Scientist: The target is a DUF4276 family protein from Cytophagia: MKYVRLNITTEGPSEMEFAKKYLAEYLAPFGVIVDARSVMTSKNRFKKYRGGLSSYERVKNDVLNWIKEESKNEGVFFTTMFDLYALPNDFPNFETSLKQKNPYTRIEFLEKSLSDDINVRNFIPYLQLHEFEALLLANPKNLAVEYDNAETKIQQLEHLLSTHQGNPELINTGTETAPSKQIIKLIPEYKGNKVTVGVHLAGFDGIGFLKQKCPHFDKWVTKLEQLSL

The starting binder is: MEEIEEAIAEVGRAARRAYRREHPDATPEERRTARSHQLRFLYRIKRRLLRLEARDPEEARRYIERILRAARADDPSLAAILREVLRQ

Predicted starting complex, target first:
């Protein structure tokens, strides 16, 4: 079997753990060997710089430095996993993207803008619509594995999901109602456990399940599956 | 699927009860590490039960019933049952 390497630059430790545990396991049978590195040396790198005018160039340099590190190696591809809500204001065409009302059109425009700016043939952009915890909300019942007496709260999250036809990528009610804040509102104990609990509940049904619920995630993973062909 | 989800949630509850009994002085970091490992383990159990259900639904149902009974009773045999599932 032919093997290729896939190097994923992630926003933070949550996405890095998800990639190393769930994406890597899923992609290995396709001949795609995953490694992941976070752009954050602290949990708040994007958040801090988003509020303090974070520089896109620092993130771009991390991506480009890893590409340069591998410049002599054949069969290496690069992708990203960054939350849309965490993008800095100086991200390529960020202000122009605000004119797009359809969330899929907007995120694809931003991904193309990233890809054009990186300008490397073996680079595949990916932004998570709208933040990582959208993947956890693909099946809110998984919260019952960790949280006692949460049945009514889980039913409320299932109802929220049903208002978007079971597609958690569309759960976007503004910055105060992001997927993570929806969970914390109902299950306050979740706060502070995103890295350990959130990652594993997001992956709990496997990548195949997430592909069925999340069209934008599905397009990305499907492309990754095909890299070794 | 719904029966498997119930069984996994009951195992999760039993594991948390057992951890609290066995590690009352665990540090926050020790708790976080244990939670992460436990959730990975339960993920593997769920995947094996789903695979078994597709192959032999009656055997999967028998495991689900054994798991539910042992988890709800805090029966120490639960660990052995889960090891059997991992070999499926």
């Amino acid at each position: 079997m032919k093997y290729v390497r896939l190097n994923i630059t992630t926003e933070g430790p949550s996405e890095m753990e998800f990639a190393k545990k769930y994406l890597a396991e899923y992609l290995a049978p396709f001949g795609v060997i995953v490694d992941a590195r976070s752009v954050m040396t602290s949990k708040n790198r994007f958040k801090k710089y988003r509020g303090g005018l974070s520089s896109y160039e620092r993130v771009k340099n991390d991506v480009l430095n890893w590409i340069k590190e591998e410049s002599k190696n054949e069969g290496v591809f690069f992708t990203t996993m960054f939350d849309l809500y965490a993008l800095p204001n100086d991200f390529p065409n960020f202000e122009t993207s605000l004119k797009q009302k359809n969330p899929y059109t907007r995120i694809e425009f931003l991904e193309k803008s990233l890809s054009d700016d990186i300008n490397v043939r073996n680079f595949i952009p990916y932004l998570q619509l709208h933040e990582f915890e959208a993947l956890l909300l693909a099946n809110p019942k998984n919260l019952a594995v960790e949280y006692d007496n949460a049945e009514t709260k889980i039913q409320q999250l299932e109802h929220l999901l049903s208002t978007h036809q079971g597609n958690p990528e569309l759960i976007n009610t503004g910055t105060e109602t992001a997927p993570s804040k929806q969970i914390i509102k109902l299950i306050p104990e979740y706060k502070g456990n995103k890295v350990t609990v959130g990652v594993h509940l997001a992956g709990f049904d496997g990548i195949g399940f997430l592909k069925q619920k999340c069209p934008h995630f599905d397009k990305w993973v499907t492309k990754l599956e095909q890299l070794s062909l | 699927m719904e029966e498997i989800e119930e069984a996994i949630a009951e195992v999760g509850r039993a594991a948390r009860r057992a951890y609290r009994r066995e590690h009352p002085d665990a540090t926050p970091e020790e708790r976080r590490t244990a939670r992460s490992h436990q959730l990975r383990f339960l993920y593997r159990i769920k995947r094996r039960l789903l695979r078994l259900e597709a192959r032999d639904p009656e055997e999967a149902r028998r495991y689900i019933e054994r798991i539910l009974r042992a988890a709800r009773a805090d029966d120490p045999s639960l660990a052995a049952i889960l090891r059997e599932v991992l070999r499926q």

Colleague: Every structure and outcome here is predicted, and none is measured.

Scientist: The first step puts leucine in place of binder Arg16 and valine in place of Leu39. Arg16 hydrogen-bonds to the target backbone at Val145 and Glu146 and pairs with Asp148, while Leu39 rests against target Val197 and His200. How does binding change?

Colleague: Predicted binding erodes sharply, so the starting binder remains the parent sequence. No reliable bound arrangement emerges. Losing a charge pair while shortening a hydrophobic contact may be too much.

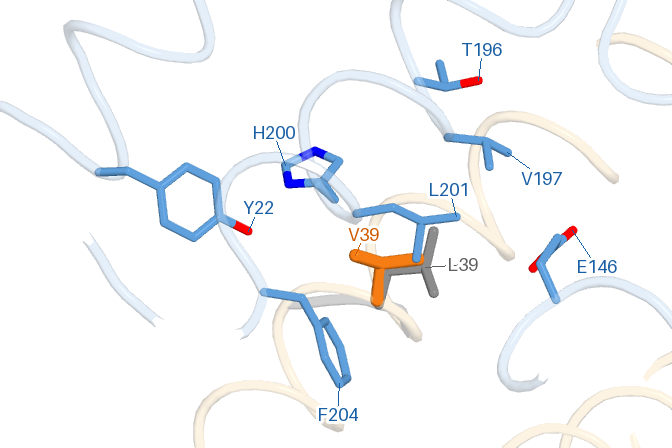
Valine (orange) in place of Leu39 (gray), overlaid on the parent pose, with target residues including Val197 and His200 in blue. Here and below, any dashes link polar atoms that lie close in one sampled model; the description keeps to bonds found in a majority of the models.

Scientist: Is asparagine in place of Arg16 favourable, together with methionine in place of Arg47, which grazes target Gly206?

Colleague: No, it is predicted to be unfavourable. Met47 lies against target Asp205, but Asn16 holds no steady contact, probably because it lacks arginine's reach and charge.

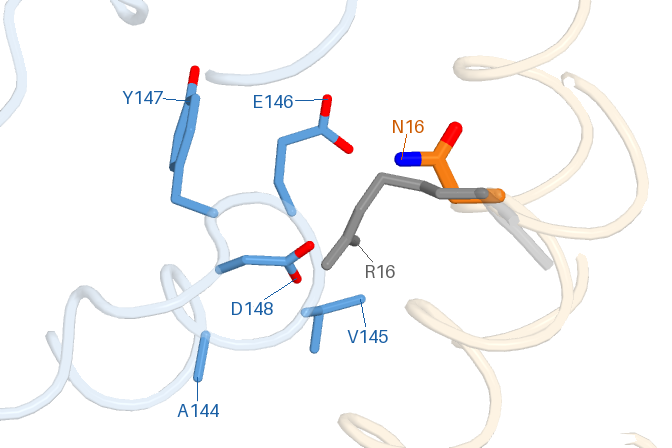
Asparagine in place of Arg16, near target Val145, Glu146 and Asp148.

Scientist: Binder Ala9 touches target Ala144. Is valine in place of Ala9, with glutamine in place of Arg47, an improvement or a regression?

Colleague: A predicted improvement, and both mutations enter the parent sequence. Val9 reaches target Val145 as well as Ala144, while Gln47 only brushes the target. Extra hydrophobic contact may help, though either mutation could be responsible.

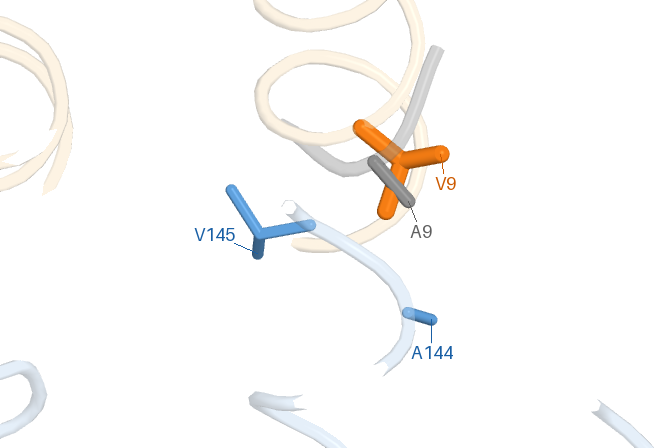
Valine in place of Ala9, beside target Ala144 and Val145.

Scientist: Binder Arg13 pairs with target Asp148, and Tyr43 lies against target Tyr22, Glu25 and Phe204, hydrogen-bonding to Glu25. Do glutamine in place of Arg13 and tryptophan in place of Tyr43 reduce affinity?

Colleague: Yes, they reduce predicted affinity. Gln13 hardly reaches Asp148, and Trp43 keeps the packing but bonds to the backbone of target Gly203 instead. The lost salt bridge or the bulkier ring could explain it.

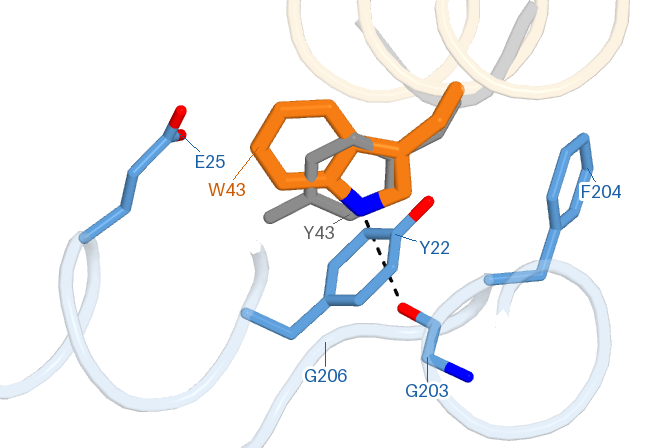
Tryptophan in place of Tyr43, among target Tyr22, Glu25, Gly203 and Phe204.

Scientist: Binder Arg35 pairs with target Glu146, while Arg40 touches target Lys21 and Tyr22 and pairs with Glu25. What happens with asparagine in place of Arg35, aspartate in place of Leu39 and methionine in place of Arg40?

Colleague: Modelled binding erodes greatly, with no dependable pose. Two salt-bridging side chains go, and a carboxylate is probably costly to bury against target Val197.

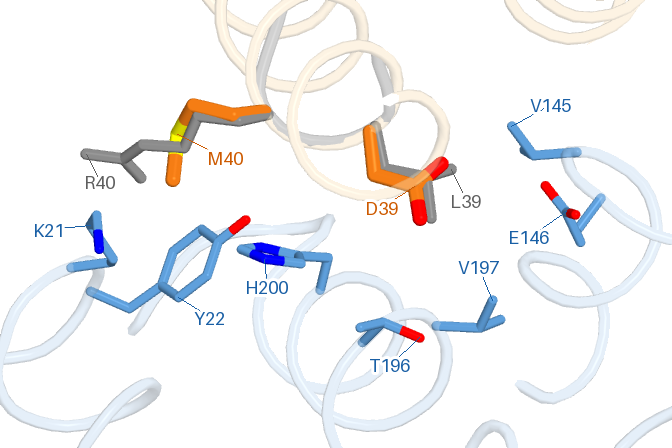
Methionine in place of Arg40 and aspartate in place of Leu39, overlaid on the parent pose near target Lys21, Tyr22, Val197 and His200.

Scientist: Is leucine in place of Arg16 with alanine in place of Arg40 favourable? Those arginines pair with target Asp148 and Glu25, respectively.

Colleague: No, it is computed to be strongly unfavourable. Leu16 makes no lasting contact, and Ala40 only skims the target. Position 16 seems to need arginine, although it does not change alone.

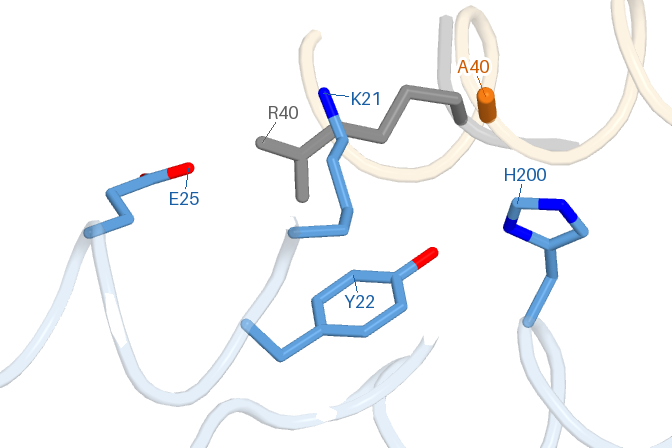
Alanine in place of Arg40, near target Lys21, Tyr22, Glu25 and His200.

Scientist: Binder Leu42, like Tyr43, rests on target Phe204. Are glutamate in place of Arg16, proline in place of Leu42 and arginine in place of Tyr43 an improvement or a regression?

Colleague: A large predicted regression, and the binder cannot be placed with confidence. Glutamate would likely repel target Asp148, and proline may disrupt the binder's second helix.

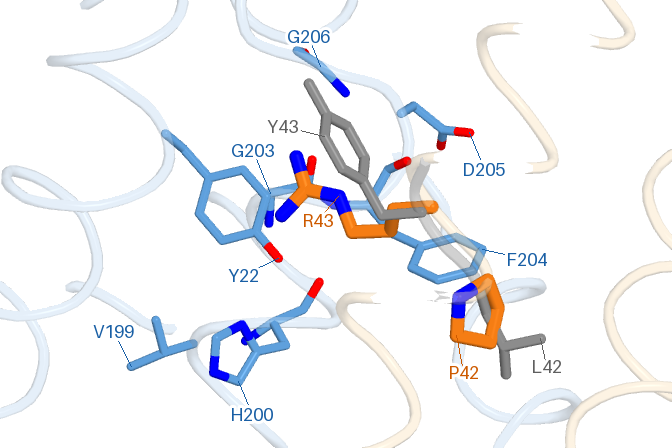
Arginine in place of Tyr43 and proline in place of Leu42, overlaid on the parent pose near target Tyr22, His200 and Phe204.

Scientist: Does phenylalanine in place of Val9, with valine in place of Arg40, reduce affinity? Val9 covers target Ala144 and Val145, and Arg40 pairs with target Glu25.

Colleague: Yes, expected affinity falls. Phe9 touches the same residues, while Val40 meets only target His200. The larger ring may fit less well, or the lost arginine contacts may matter.

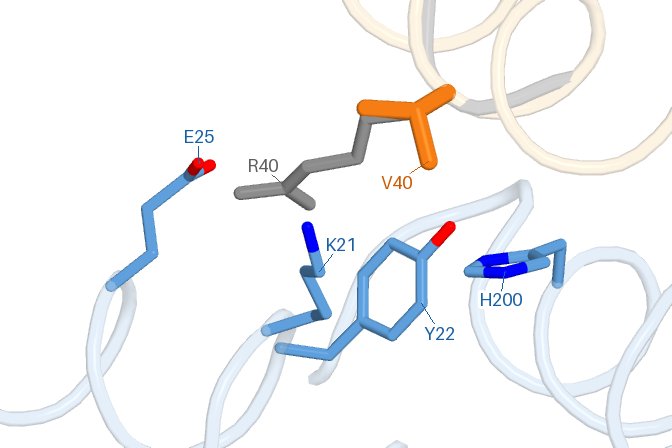
Valine in place of Arg40, near target Lys21, Glu25 and His200.

Scientist: How does binding change with glycine in place of Tyr43 and alanine in place of Arg51? Tyr43 contacts target Tyr22, Glu25 and Phe204, while Arg51 has no regular partner on the target.

Colleague: Predicted binding gets a boost, and both mutations join the parent sequence. Gly43 scarcely touches Phe204, but binder Arg44 now pairs with target Glu25, and binder Ser36 and Lys46 gain hydrogen bonds to target Thr196 and Asn142. Removing the ring may let the second helix settle differently, though Ala51 could also contribute.

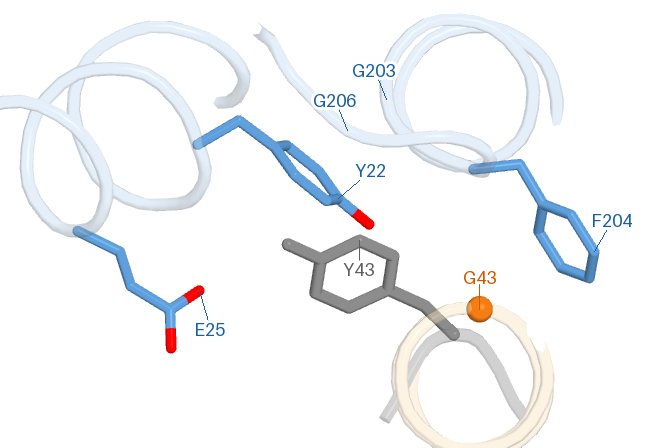
Glycine in place of Tyr43, near target Tyr22, Glu25 and Phe204.

Scientist: Binder Lys46 also lies on target Phe204 and pairs with Asp205. Is arginine in place of Lys46 favourable, alongside tyrosine in place of Arg40, which now contacts target Lys21, Glu25 and His200?

Colleague: No, the prediction is unfavourable. Arg46 keeps the salt bridge but loses the bond to target Asn142, while Tyr40 rests against the target without pairing with Glu25. Either lost polar contact could be the cost.

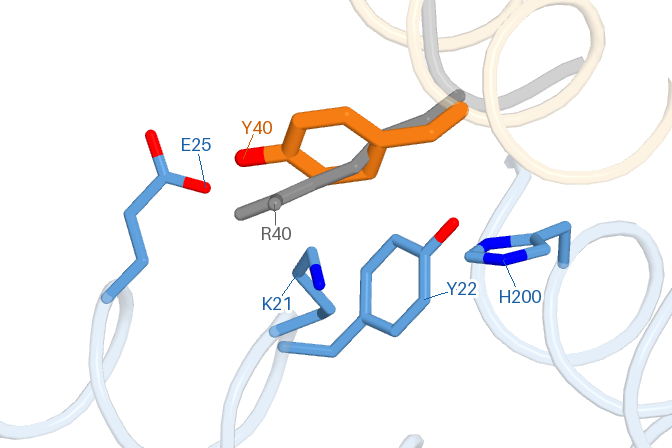
Tyrosine in place of Arg40, among target Lys21, Tyr22, Glu25 and His200.

Scientist: Take tyrosine in place of Arg35, the partner of target Glu146, and phenylalanine in place of Leu42, which touches target Phe204. Improvement or regression?

Colleague: A modelled regression. Phe42 still meets Phe204, but Tyr35 only grazes Glu146, making the lost salt bridge a plausible cause.

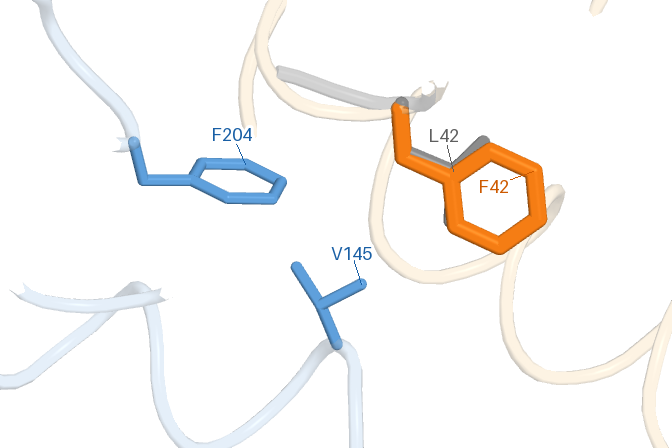
Phenylalanine in place of Leu42, near target Val145 and Phe204.

Scientist: Binder Gln47 now bonds to the backbone of target Phe204 and touches Asp205. Does alanine in place of Gln47, with glutamine in place of Arg40, reduce affinity?

Colleague: Yes, computed affinity drops. Ala47 loses hold of the target, and Gln40 retains only target His200. Losing polar contacts at both positions may add up.

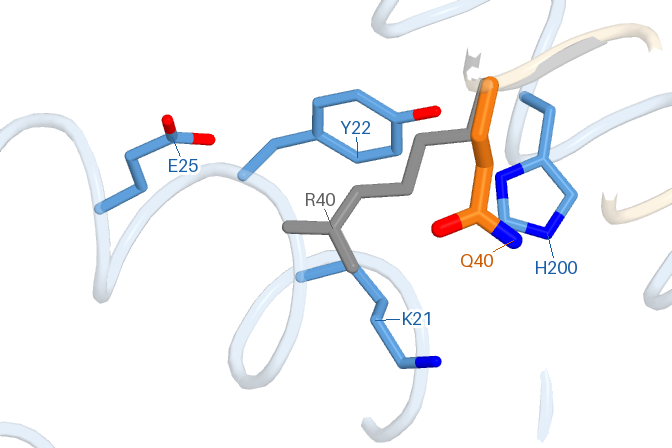
Glutamine in place of Arg40, near target Lys21, Glu25 and His200.

Scientist: Binder Arg32 leans on target Thr196. How do lysine in place of Arg32 and alanine in place of Arg40 change binding?

Colleague: They leave predicted binding about as it is, and the parent sequence stays. Lys32 keeps the Thr196 contact and Ala40 touches target His200. The salt bridges to target Glu25 disappear, so they seem dispensable here, perhaps offset by new hydrogen bonds elsewhere. That cautions against blaming earlier losses on position 40 alone.

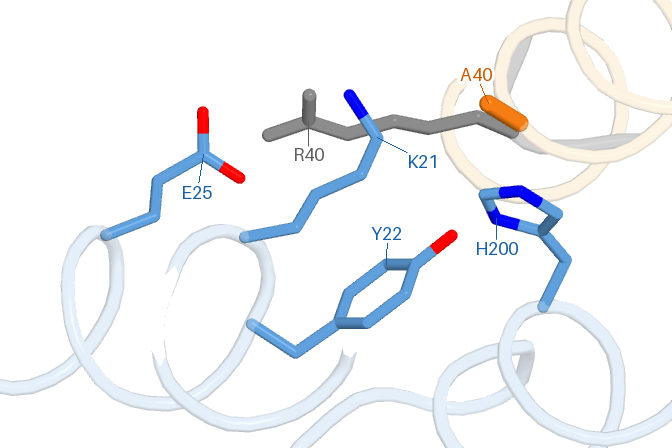
Alanine in place of Arg40, with target Lys21, Tyr22, Glu25 and His200.

Scientist: Are aspartate in place of binder Glu22 and tyrosine in place of Leu82 favourable? Neither old residue steadily touches the target.

Colleague: They are predicted to be neutral and are not kept. The new residues make no steady contact either, which probably explains it.

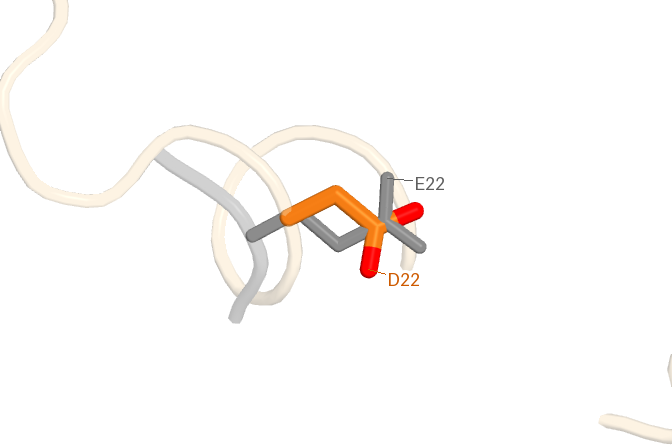
Aspartate in place of binder Glu22, with no target residue close enough to draw.

Scientist: Binder Glu5 touches target Lys141, Arg35 pairs with target Glu146, and Leu39 covers target Val197 and His200. Are lysine in place of Glu5, glutamine in place of Arg35 and arginine in place of Leu39 an improvement or a regression?

Colleague: A large computed regression. The binder shifts, with Lys5 pairing with target Asp205 and Arg39 taking over Glu146, which Gln35 hardly reaches. The new salt bridges apparently cannot replace the original packing and charge pairs.

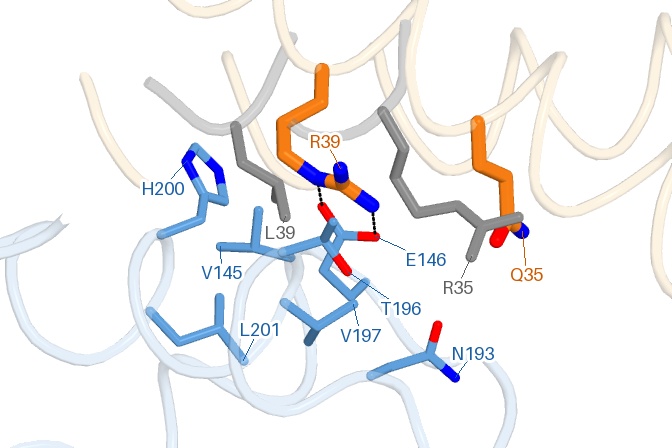
Arginine in place of Leu39 and glutamine in place of Arg35, near target Glu146, Val197 and His200.

Scientist: Do lysine in place of Arg13 and glutamate in place of Lys46 reduce affinity? The old residues pair with target Asp148 and Asp205, respectively.

Colleague: Yes, predicted affinity falls steeply, and no trustworthy pose remains. Repulsion between Glu46 and target Asp205 is the likeliest reason.

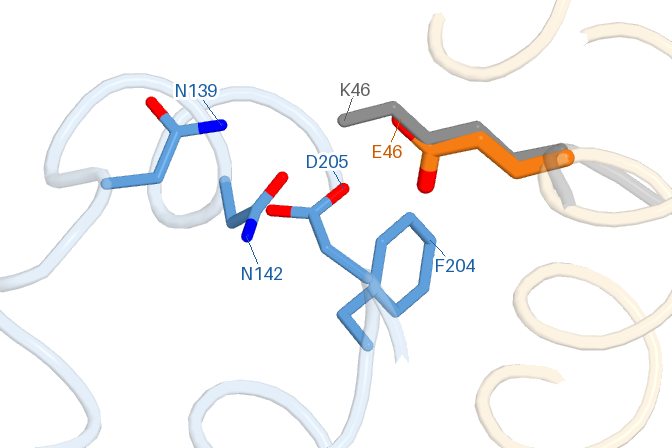
Glutamate in place of Lys46, overlaid on the parent pose near target Asn142, Phe204 and Asp205.

Scientist: How does binding change if lysine in place of Arg13 comes with leucine in place of Arg44, which pairs with target Glu25?

Colleague: Modelled binding stays about level, and the parent sequence is unchanged. Both salt bridges fade to glancing contacts, so neither seems essential. This also points toward Glu46 as the trouble in the previous step.

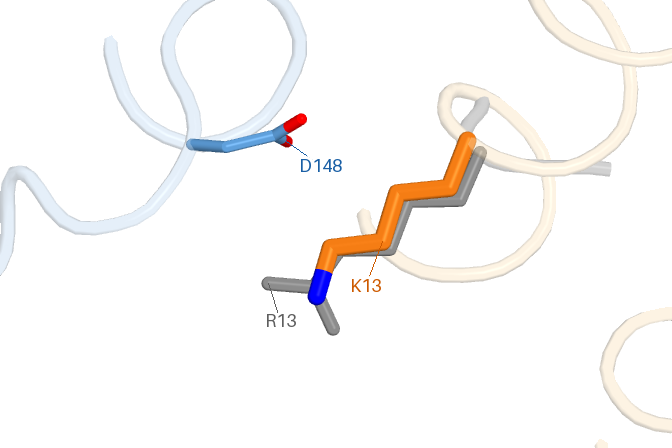
Lysine in place of Arg13, near target Asp148.

Scientist: Binder Ile8 touches target Val145 and Phe204, Gly12 has no steady contact, and Arg32 meets target Thr196. Are methionine in place of Ile8, serine in place of Gly12 and lysine in place of Arg32 favourable?

Colleague: Yes, they are predicted to be favourable, and all are kept. Met8 retains Phe204 and Lys32 retains Thr196, while Ser12 nestles against target Val145 and hydrogen-bonds to its backbone. That bond may drive the gain, even as binder positions 8 and 9 release Val145, but serine is not tested alone.

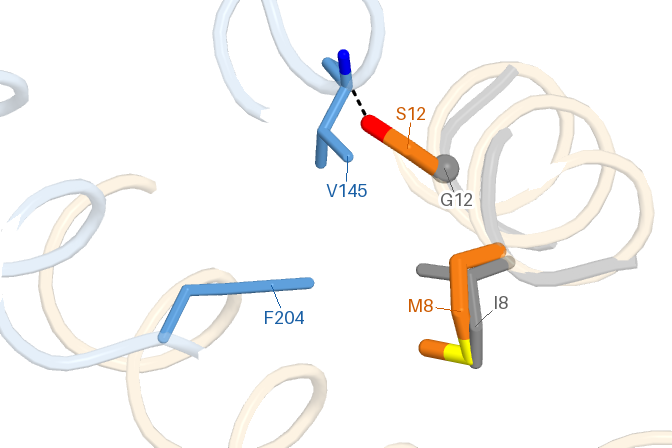
Methionine in place of Ile8 and serine in place of Gly12, beside target Val145 and Phe204.

Scientist: Which design is best overall?

Colleague: The one carrying Met8, Val9, Ser12, Lys32, Gly43, Gln47 and Ala51, which has a confidently modelled interface and is predicted to bind far better than the start: MEEIEEAMVEVSRAARRAYRREHPDATPEERKTARSHQLRFLGRIKQRLLALEARDPEEARRYIERILRAARADDPSLAAILREVLRQ

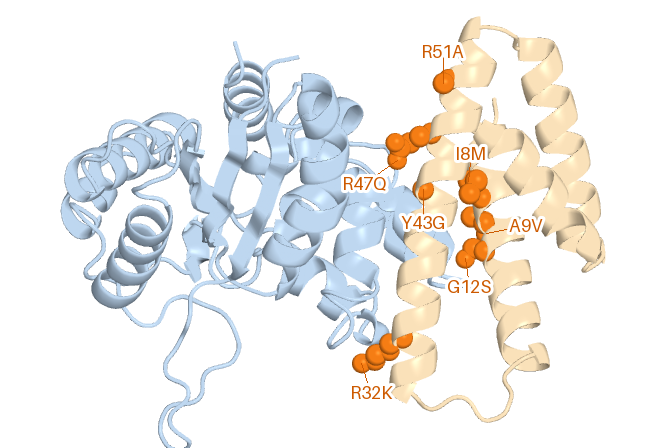
The final complex, with the target pale blue, the binder pale orange and side chains that differ from the start as orange spheres.

Scientist: What does this target want from a binder?

Colleague: The predictions favour two helices offering hydrophobic contacts flanked by positive charges. Binder Leu39 covers target Val197 and His200, Met8 and Leu42 cover target Phe204, and Val9 meets target Ala144. Around them, binder Arg16, Arg35 and Lys46 pair with target Asp148, Glu146 and Asp205. The best design also has serine at 12 and glutamine at 47 bonding to the target backbone, and needs no ring at 43.

Binder positions 13, 32, 40 and 44 tolerate some substitutions, although most variants lacking Arg40 fare worse. Since the mutations come in groups, individual roles remain inferences, but the predictions argue against removing the charge at 16 or 35, reversing it at 46, shortening or charging Leu39, or putting proline in the second helix.